Substitutions in a nanobody modelled against a bacterial DUF192 domain-containing protein

The starting design is a nanobody (VHH) that sits against a patch of loops and a neighbouring helical segment on a bacterial DUF192 domain-containing protein, using both its CDRs and its framework. All structures and binding effects described here are computed predictions, not measurements.

Target sequence: MVGTSGDYLVAFNRSRQREIAAKVLKAEDYQSRSQGLLGKGAMDPQEGLWIIPCPMIHTFFMKFAIDVLFLNRDLKVVRVMENLRPWRLSPWVFKAHSVLELAAGTVGGLTCVGDQIEIR

Starting nanobody sequence: QVKLEESGGGLVQAGGSLRLSCAASGRTISGDTLGWFRQTPGKERELVAAISPIGGFTHYADSVKGRFTISRDNAKSTVYLQMNSLKPEDTAVYYCAANSMAEGKQYWGPGTQVTVSS

Predicted structure:
């Protein structure tokens, strides 16, 4: 049984006053954090997965590329990866406390390291 | 809880090789991502290499790609870093690390010094 689909969060870039994604799901238990985006066929531009705690990710068995924001405990961006292709292990970002996985192209150079994120 | 302890550091001439080992105790680490970081005085700790718990997938810093190889032996609760073609720039304290998905925690060893002389 897959997690929740009716209780979306919105990811917002406070530094840029821009919405990042409006259909964000939170993964914070072991099962959902381990599952990640596995089994998903595609990701719509407004979708996101916020995985907490999480300092690194992989894309093994995924079918599409993603954009990734690595966030510290204050939800400040400490690393950005755009267009992370399937079958990769991300860097281990030890200062990150969580990650926000987004459809490839969502970041588009508009969210940068140091930006303050809000997920509500 | 997991306790990590590095070994195999030391002094080596440029062009030489070293093999670092990191032994884990306290629990099994077969489910953890394992890795090596390094730090020079006055700089931030940087990732050197990481290896997944399943499938042996790896990530290397660009500065070490092709020269360093990370591996793991889950039966011995050990992660290794084979460092070949060493350069003076590789001089640093090397830290073993484990990322526990189950606990949501990162664990660190105390570090081992590697010094590469020209």
């Amino acid at each position: 049984m897959v997690g929740t689909s009716g209780d979306y969060l919105v990811a917002f870039n406070r530094s840029r006053q821009r919405e990042i994604a409006a259909k964000v799901l939170k993964a914070e238990d072991y099962q959902s954090r381990s599952q990640g985006l596995l089994g998903k066929g595609a990701m719509d531009p407004q979708e996101g997965l916020w995985i907490i705690p999480c300092p690194m990710i992989h894309t093994f068995f995924m079918k599409f590329a993603i954009d990734v924001l690595f966030l510290n405990r204050d939800l400040k961006v400490v690393r950005v990866m755009e267009n992370l292709r399937p079958w990769r292990l991300s860097p281990w970002v030890f200062k990150a406390h969580s990650v926000l996985e987004l459809a490839a192209g969502t970041v588009g150079g508009l969210t940068c390291v140091g930006d303050q994120i809000e997920i509500r | 809880q997991v306790k990590l302890e590095e070994s195999g550091g030391g002094l080596v001439q440029a062009g030489g090789s070293l093999r670092l080992s990191c032994a884990a105790s306290g629990r099994t680490i077969s489910g953890d991502t394992l890795g090596w970081f390094r730090q020079t005085p006055g700089k931030e700790r940087e990732l050197v290499a990481a290896i997944s718990p399943i499938g042996g997938f790896t990530h290397y810093a660009d500065s070490v790609k092709g020269r360093f190889t990370i591996s793991r032996d889950n039966a011995k609760s050990t992660v290794y870093l084979q460092m070949n073609s060493l350069k003076p720039e590789d001089t640093a304290v090397y830290y073993c690390a484990a990322n526990s998905m189950a606990e949501g925690k990162q664990y660190w060893g105390p570090g081992t010094q590697v010094t590469v002389s020209s």

Numbering is sequential along each chain and follows no antibody scheme. Substitutions are always in the nanobody, and target residues are marked as such.

Nanobody residues T33, F37, L47, A97, N99 and Q106 surround target W92, while F37, R45, Q106 and W108 meet target F94. Framework E44 forms a salt bridge with target K95. CDR2 lies along target F60, W87 and L89 to P91, and CDR3 reaches the helical target residues Y30 and R33. Each mutant is made from, and compared with, the running best, which is initially this design.

The first mutant combines L34F, I51R and F57Y. L34 grazes target W92, I51 grazes target L89, and F57 rests against target F60 and W87. Predicted affinity is much lower, and no reliable complex is obtained. Positions 34 and 51 usually face the nanobody core, so a ring or a charge there may disturb the loops above.

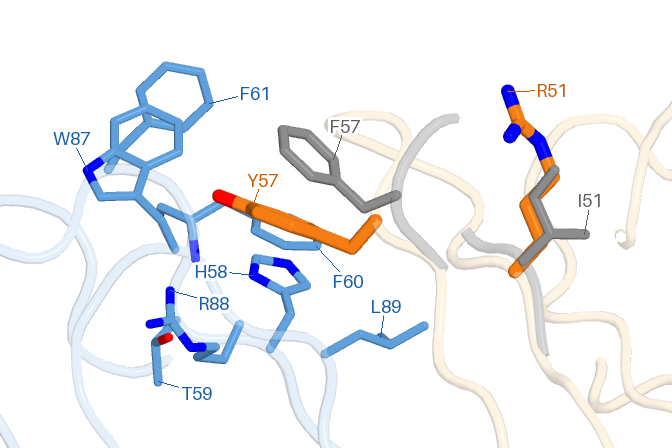
F57Y and I51R laid onto the earlier pose near target F60, W87 and L89, with old side chains gray, new ones orange and target residues blue. These views use one predicted model apiece and draw its polar contacts as dashes; the description keeps to bonds found in a majority of the models.

Next come H59L, N99Y and E103D. H59 lies along target L89 to P91 and hydrogen-bonds to the backbone of the first, N99 contacts target P55 and W92, and E103 has no steady partner. Predicted affinity is higher, and this mutant becomes the running best. Y99 adds target M56 to its contacts, L59 keeps only nonpolar contact with target L89, and D103 brushes target P53. An aromatic ring plausibly fills the proline, methionine and tryptophan surface better than asparagine, although its contribution is not isolated.

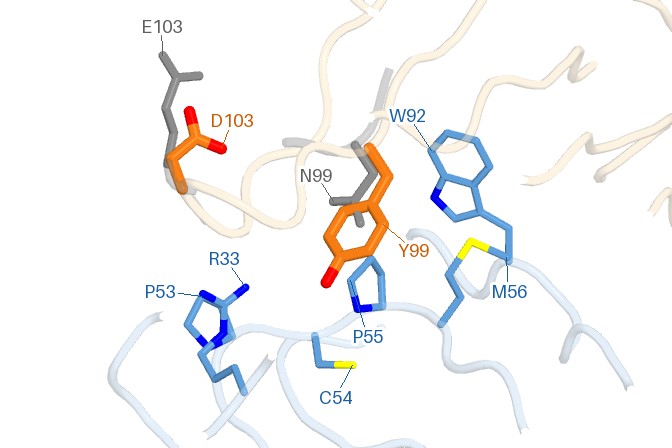
N99Y and E103D with target R33, P53, P55, M56 and W92.

A50L, I54V and G104Q alter residues with only slight contacts: A50 with target L89 and W92, I54 with target F60, and G104 with target R33 and P53. Predicted affinity falls sharply, leaving no trustworthy binding mode. Leucine and glutamine may need more room than these sites offer.

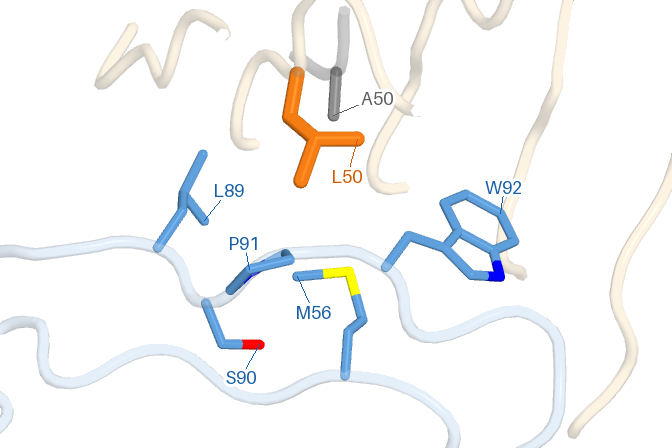
A50L with target M56, L89 and W92.

G35R, S52G and Y99S are tested together. G35 just reaches target W92, S52 touches target F60, and Y99 covers target P55, M56 and W92. The mutant has far lower predicted affinity and an uncertain placement. Serine cannot cover the same nonpolar surface, and arginine may bring excess bulk and charge close to the target tryptophan.

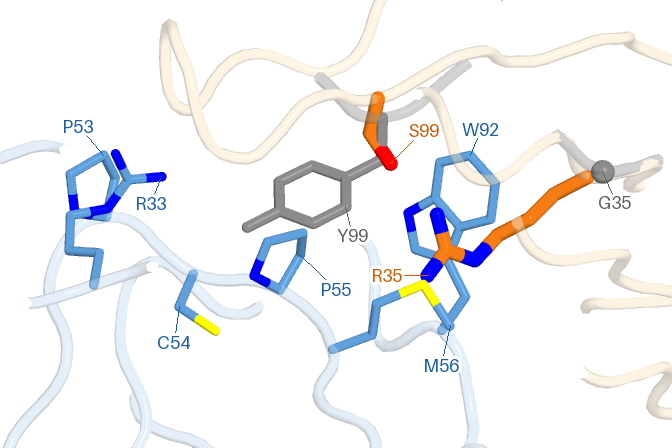
Y99S and G35R laid onto the earlier pose near target P55, M56 and W92.

Another mutant carries F57E, L59H and Q106Y. F57 contacts target F60 and W87, and L59 contacts target L89. Q106 lies against target P55, W92 and F94, hydrogen-bonding to the tryptophan and to the phenylalanine backbone. Predicted affinity is much lower, with no dependable model of the complex. Tyrosine is unlikely to reproduce the bonding geometry of the glutamine amide, and glutamate is a poor match for aromatic neighbours.

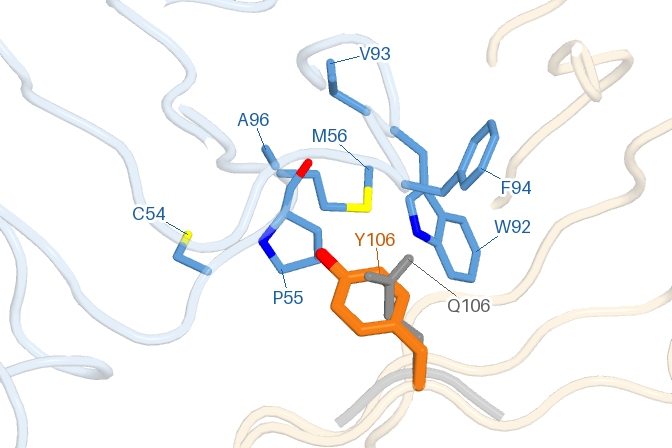
Q106Y laid onto the earlier pose near target P55, W92 and F94.

F57I and Y99F change the rings facing target F60 and target M56, respectively, while L59H and D103E restore starting residues beside target L89 and P53. A large drop in predicted affinity follows, and the pose is unresolved. Phenylalanine keeps the ring at 99, so the missing hydroxyl or the other substitutions may be responsible.

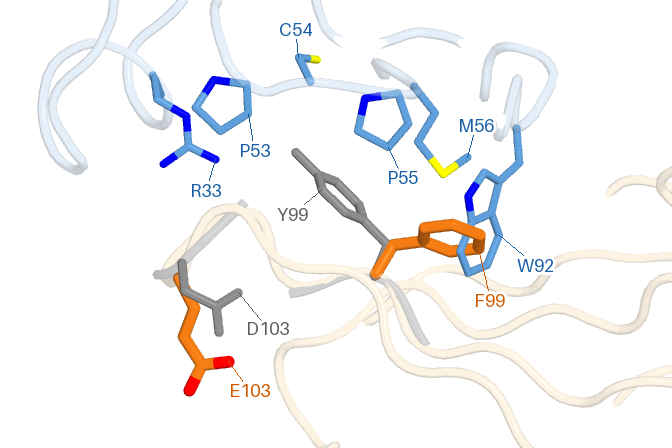
Y99F and D103E laid onto the earlier pose near target R33, P53, M56 and W92.

S52G, I54F, Y99K and D103A act on both CDR2 and CDR3. S52 and, more lightly, I54 touch target F60; Y99 covers target P55, M56 and W92; D103 skims target P53. Predicted affinity is far lower, and the nanobody cannot be placed reliably. Lysine would put a positive charge on a mostly nonpolar patch near target R33, which is one possible cause.

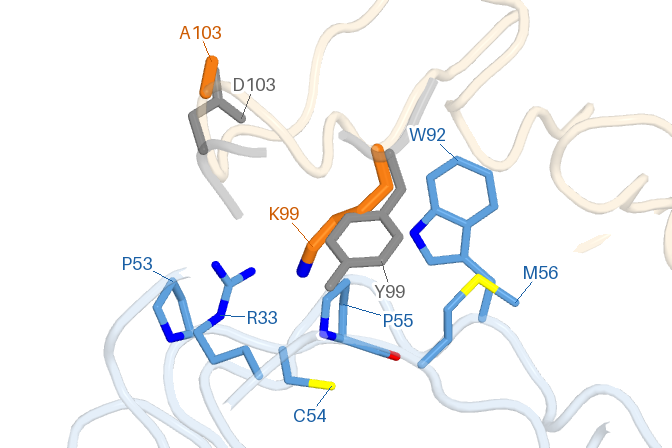
Y99K and D103A laid onto the earlier pose near target R33, P53, P55 and W92.

In the mutant with S52R, F57L and A98S, the original S52 and F57 share target F60, and A98 lies at the edge of target W92. No credible complex emerges, and predicted affinity is much lower. Arginine may be too polar for the surface facing position 52, while leucine gives up aromatic contact.

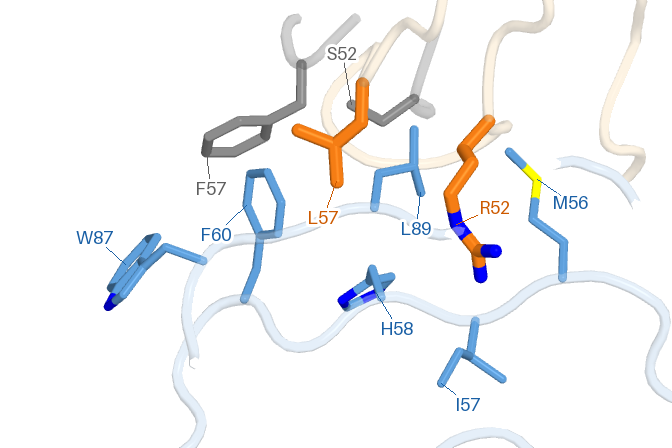
F57L and S52R with target M56, F60, W87 and L89.

F57I is then paired with Y99N and Q106D. F57 meets target F60 and W87, whereas Y99 and Q106 both meet target P55 and W92. Predicted affinity drops steeply, without a well-defined pose. Asparagine at 99 is compatible with the starting complex, so it is unlikely to explain this alone. Aspartate at 106 is shorter than glutamine and lacks its hydrogen-bond donor.

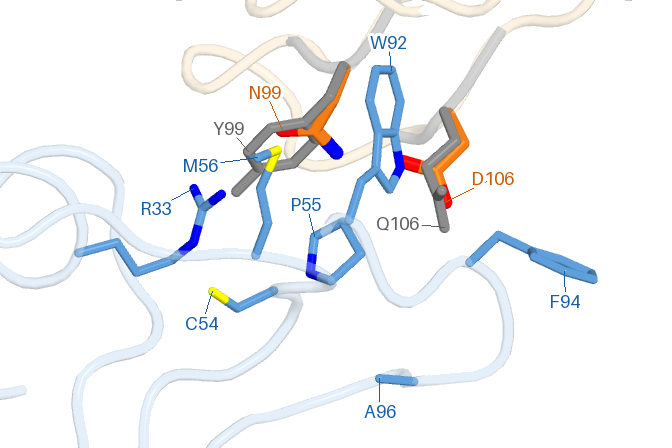
Y99N and Q106D laid onto the earlier pose near target P55, M56, W92 and F94.

F57I, L59H, A102I and Q106D form the next set. F57 and L59 contact target F60 and L89, respectively, A102 grazes target Y30 and R33, and Q106 bonds to target W92 and F94. Here predicted affinity is much lower and the docking is unreliable. This mutant shares F57I and Q106D with the preceding one, casting suspicion on that pair without separating them.

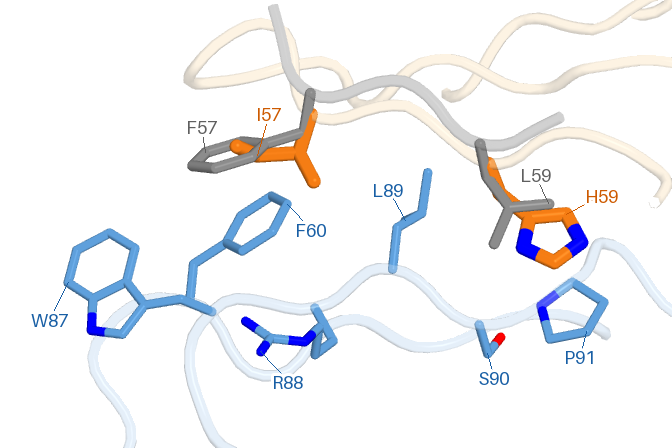
F57I and L59H with target F60, W87, L89 and P91.

G35D, A98G and Y99L all lie near target W92, which G35 and A98 touch lightly and Y99 more fully. The result is a far lower predicted affinity, with no settled binding mode. Aspartate could bury an unpaired charge, glycine could loosen the base of CDR3, and leucine lacks a flat aromatic face.

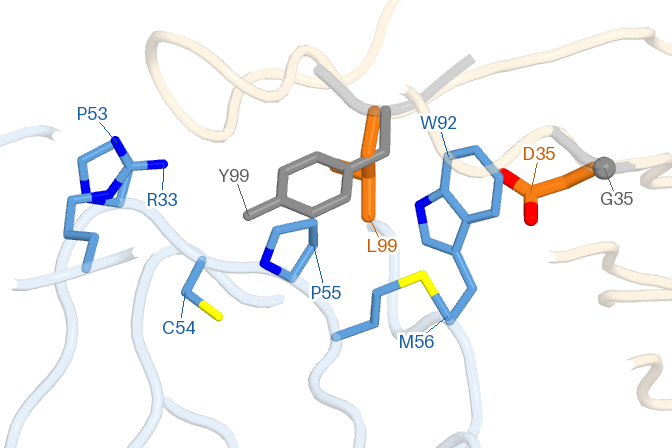
Y99L and G35D laid onto the earlier pose near target P55, M56 and W92.

With G35V, F57L and M101W, the affected contacts are those of G35 near target W92, F57 against target F60 and W87, and M101 against target Y30 and R33. The M101 backbone also hydrogen-bonds to that arginine. Predicted affinity is much lower, and the complex is poorly defined. A rigid indole may not fit where flexible methionine does. Every replacement of G35 so far accompanies a large loss, suggesting little spare room.

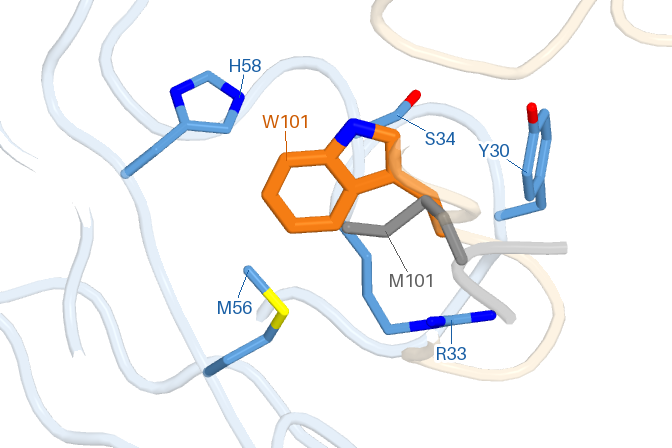
M101W with target Y30, R33 and S34.

A102I, D103E and Q106E are confined to CDR3. A102 and D103 make marginal contacts with target Y30, R33 and P53, while Q106 bonds to target W92 and F94. Predicted affinity falls far below that of the running best, and no pose can be trusted. Glutamate keeps the shape of glutamine but cannot normally donate a hydrogen bond to a backbone carbonyl. The branched I102 could also contribute.

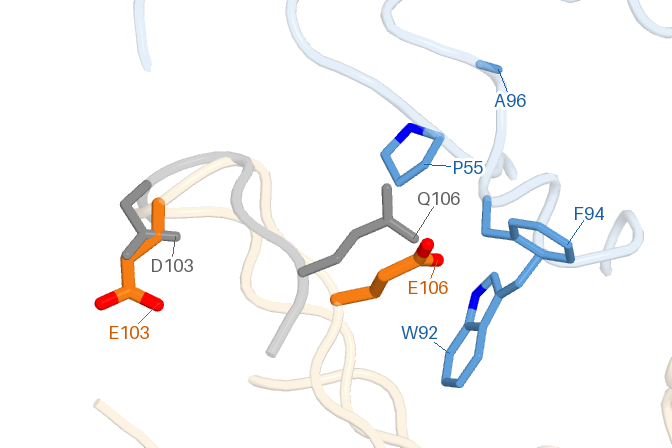
Q106E and D103E with target P55, W92 and F94.

L34M, S52Y, F57P and A102H follow. L34 grazes target W92, S52 touches target F60, F57 rests on target F60 and W87, and A102 brushes target Y30 and R33. This combination has higher predicted affinity and is carried forward. Y52 now lies against target M56 and L89, and P57 contacts target F60 and L89, giving up target W87. M34 and H102 remain peripheral. The larger 52 and compact 57 may complement each other across this hydrophobic surface, which indicates that 57 need not be aromatic.

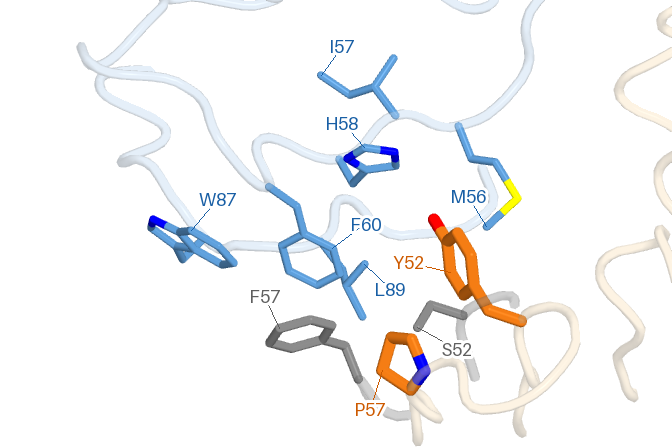
S52Y and F57P with target M56, F60, W87 and L89.

The new running best receives P57A, G104R and Q106I. P57 contacts target F60 and L89, G104 skims target R33 and P53, and Q106 retains its bonds to target W92 and F94. Predicted affinity is much lower, with the placement left uncertain. Isoleucine cannot make those side-chain bonds, arginine may crowd or repel target R33, and alanine loses the rigidity of proline.

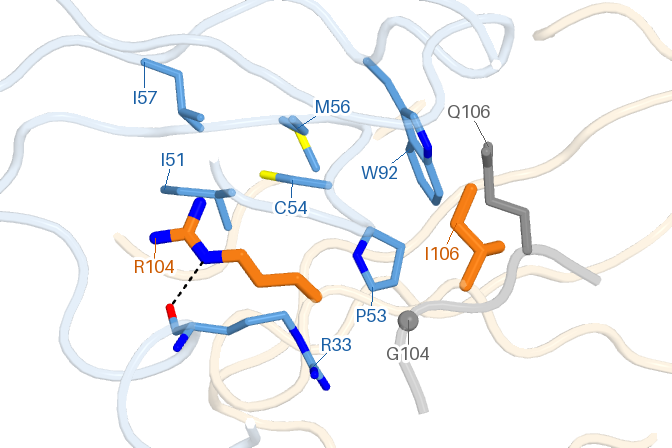
Q106I and G104R with target R33, P53, M56 and W92.

D32Y, Y52G and Y99F are introduced together. D32 has no steady target contact, and Y52 lies against target M56 and L89. Y99, besides its nonpolar contacts, now hydrogen-bonds to target R33. Predicted affinity declines heavily, and no reliable complex forms in the model. Losing both the ring at 52 and the hydroxyl at 99 is a likely explanation.

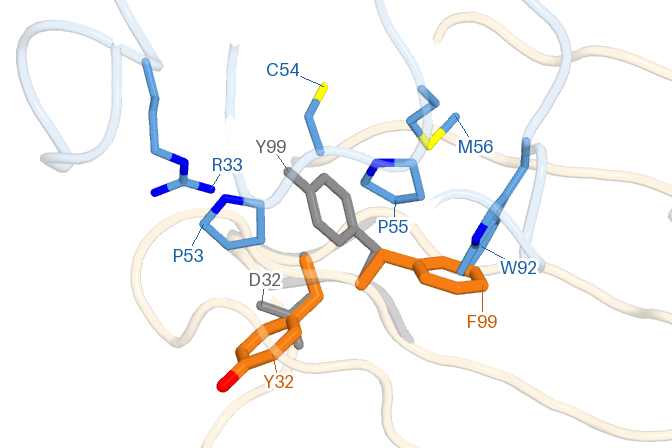
Y99F and D32Y laid onto the earlier pose near target R33, P55, M56 and W92.

P53G, G55F and T58V all fall in CDR2. Nanobody P53 and G55 have no steady partners, and T58 only grazes target L89. Predicted affinity is higher, making this the running best. None of the new residues contacts the target steadily, but Y52 gains hydrogen bonds to the backbone of target S90 and W92. The benefit may be indirect, with a reshaped loop positioning the tyrosine better.

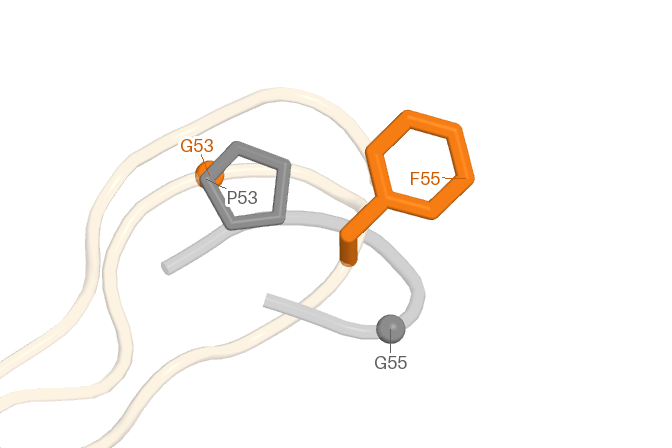
G55F and P53G, with no target residue close enough to be drawn.

T33N, A97S and Y99F change residues that all contact target W92. T33 also touches target M56, and Y99 bonds to target R33. Predicted affinity is much lower, although a pose is retained. N33 keeps target M56 but loses target W92, and Q106 also loses its packing against that tryptophan. S97 preserves its contact, while F99 keeps the nonpolar contacts without the hydrogen bond. A looser enclosure of target W92 and the missing bond probably both matter.

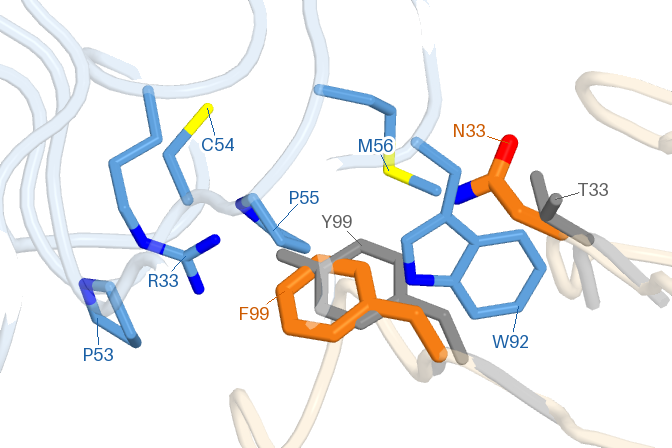
Y99F and T33N with target R33, P55, M56 and W92.

The best design overall carries L34M, S52Y, P53G, G55F, F57P, T58V, H59L, N99Y, A102H and E103D. Its predicted affinity is much higher than that of the starting design, and its interface is modelled with confidence.

Final nanobody sequence: QVKLEESGGGLVQAGGSLRLSCAASGRTISGDTMGWFRQTPGKERELVAAIYGIFGPVLYADSVKGRFTISRDNAKSTVYLQMNSLKPEDTAVYYCAAYSMHDGKQYWGPGTQVTVSS

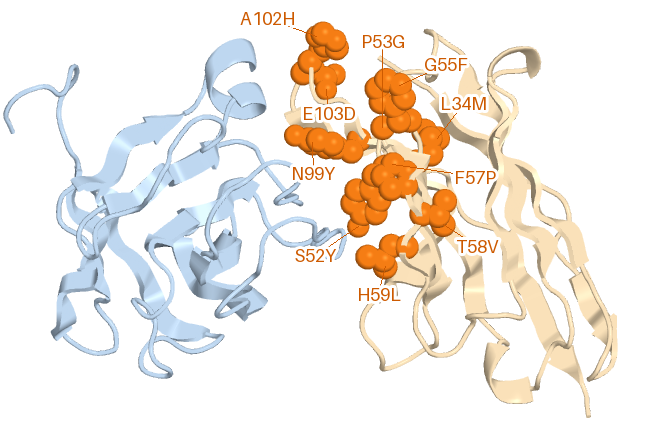
The final complex, with the target pale blue, the nanobody pale orange and side chains that differ from the start as orange spheres.

Because every mutant combines substitutions, preferences at single positions remain inferences. The predictions favor a close enclosure of target W92 and F94, supplied by nanobody T33, F37, R45, L47, A97 and W108, with E44 paired to target K95. They favor glutamine at 106, whose neutral amide suits hydrogen bonding to target W92 and the backbone of target F94. Tyrosines at 52 and 99 each combine a ring for the hydrophobic surface around target M56 with a hydroxyl for a polar partner: the target backbone for 52, and target R33 for 99. Alongside Y52, compact P57 suits target F60 and L89, while flexible M101 fits against target Y30, R33 and S34.

The predictions disfavor sets that replace Q106, strip the ring or hydroxyl from Y99, enlarge the small residues at 35, 50 or 104, or put charge against the nonpolar patches. They also favor attention to CDR2 residues outside the interface, which may set the position of the side chains that do make contact.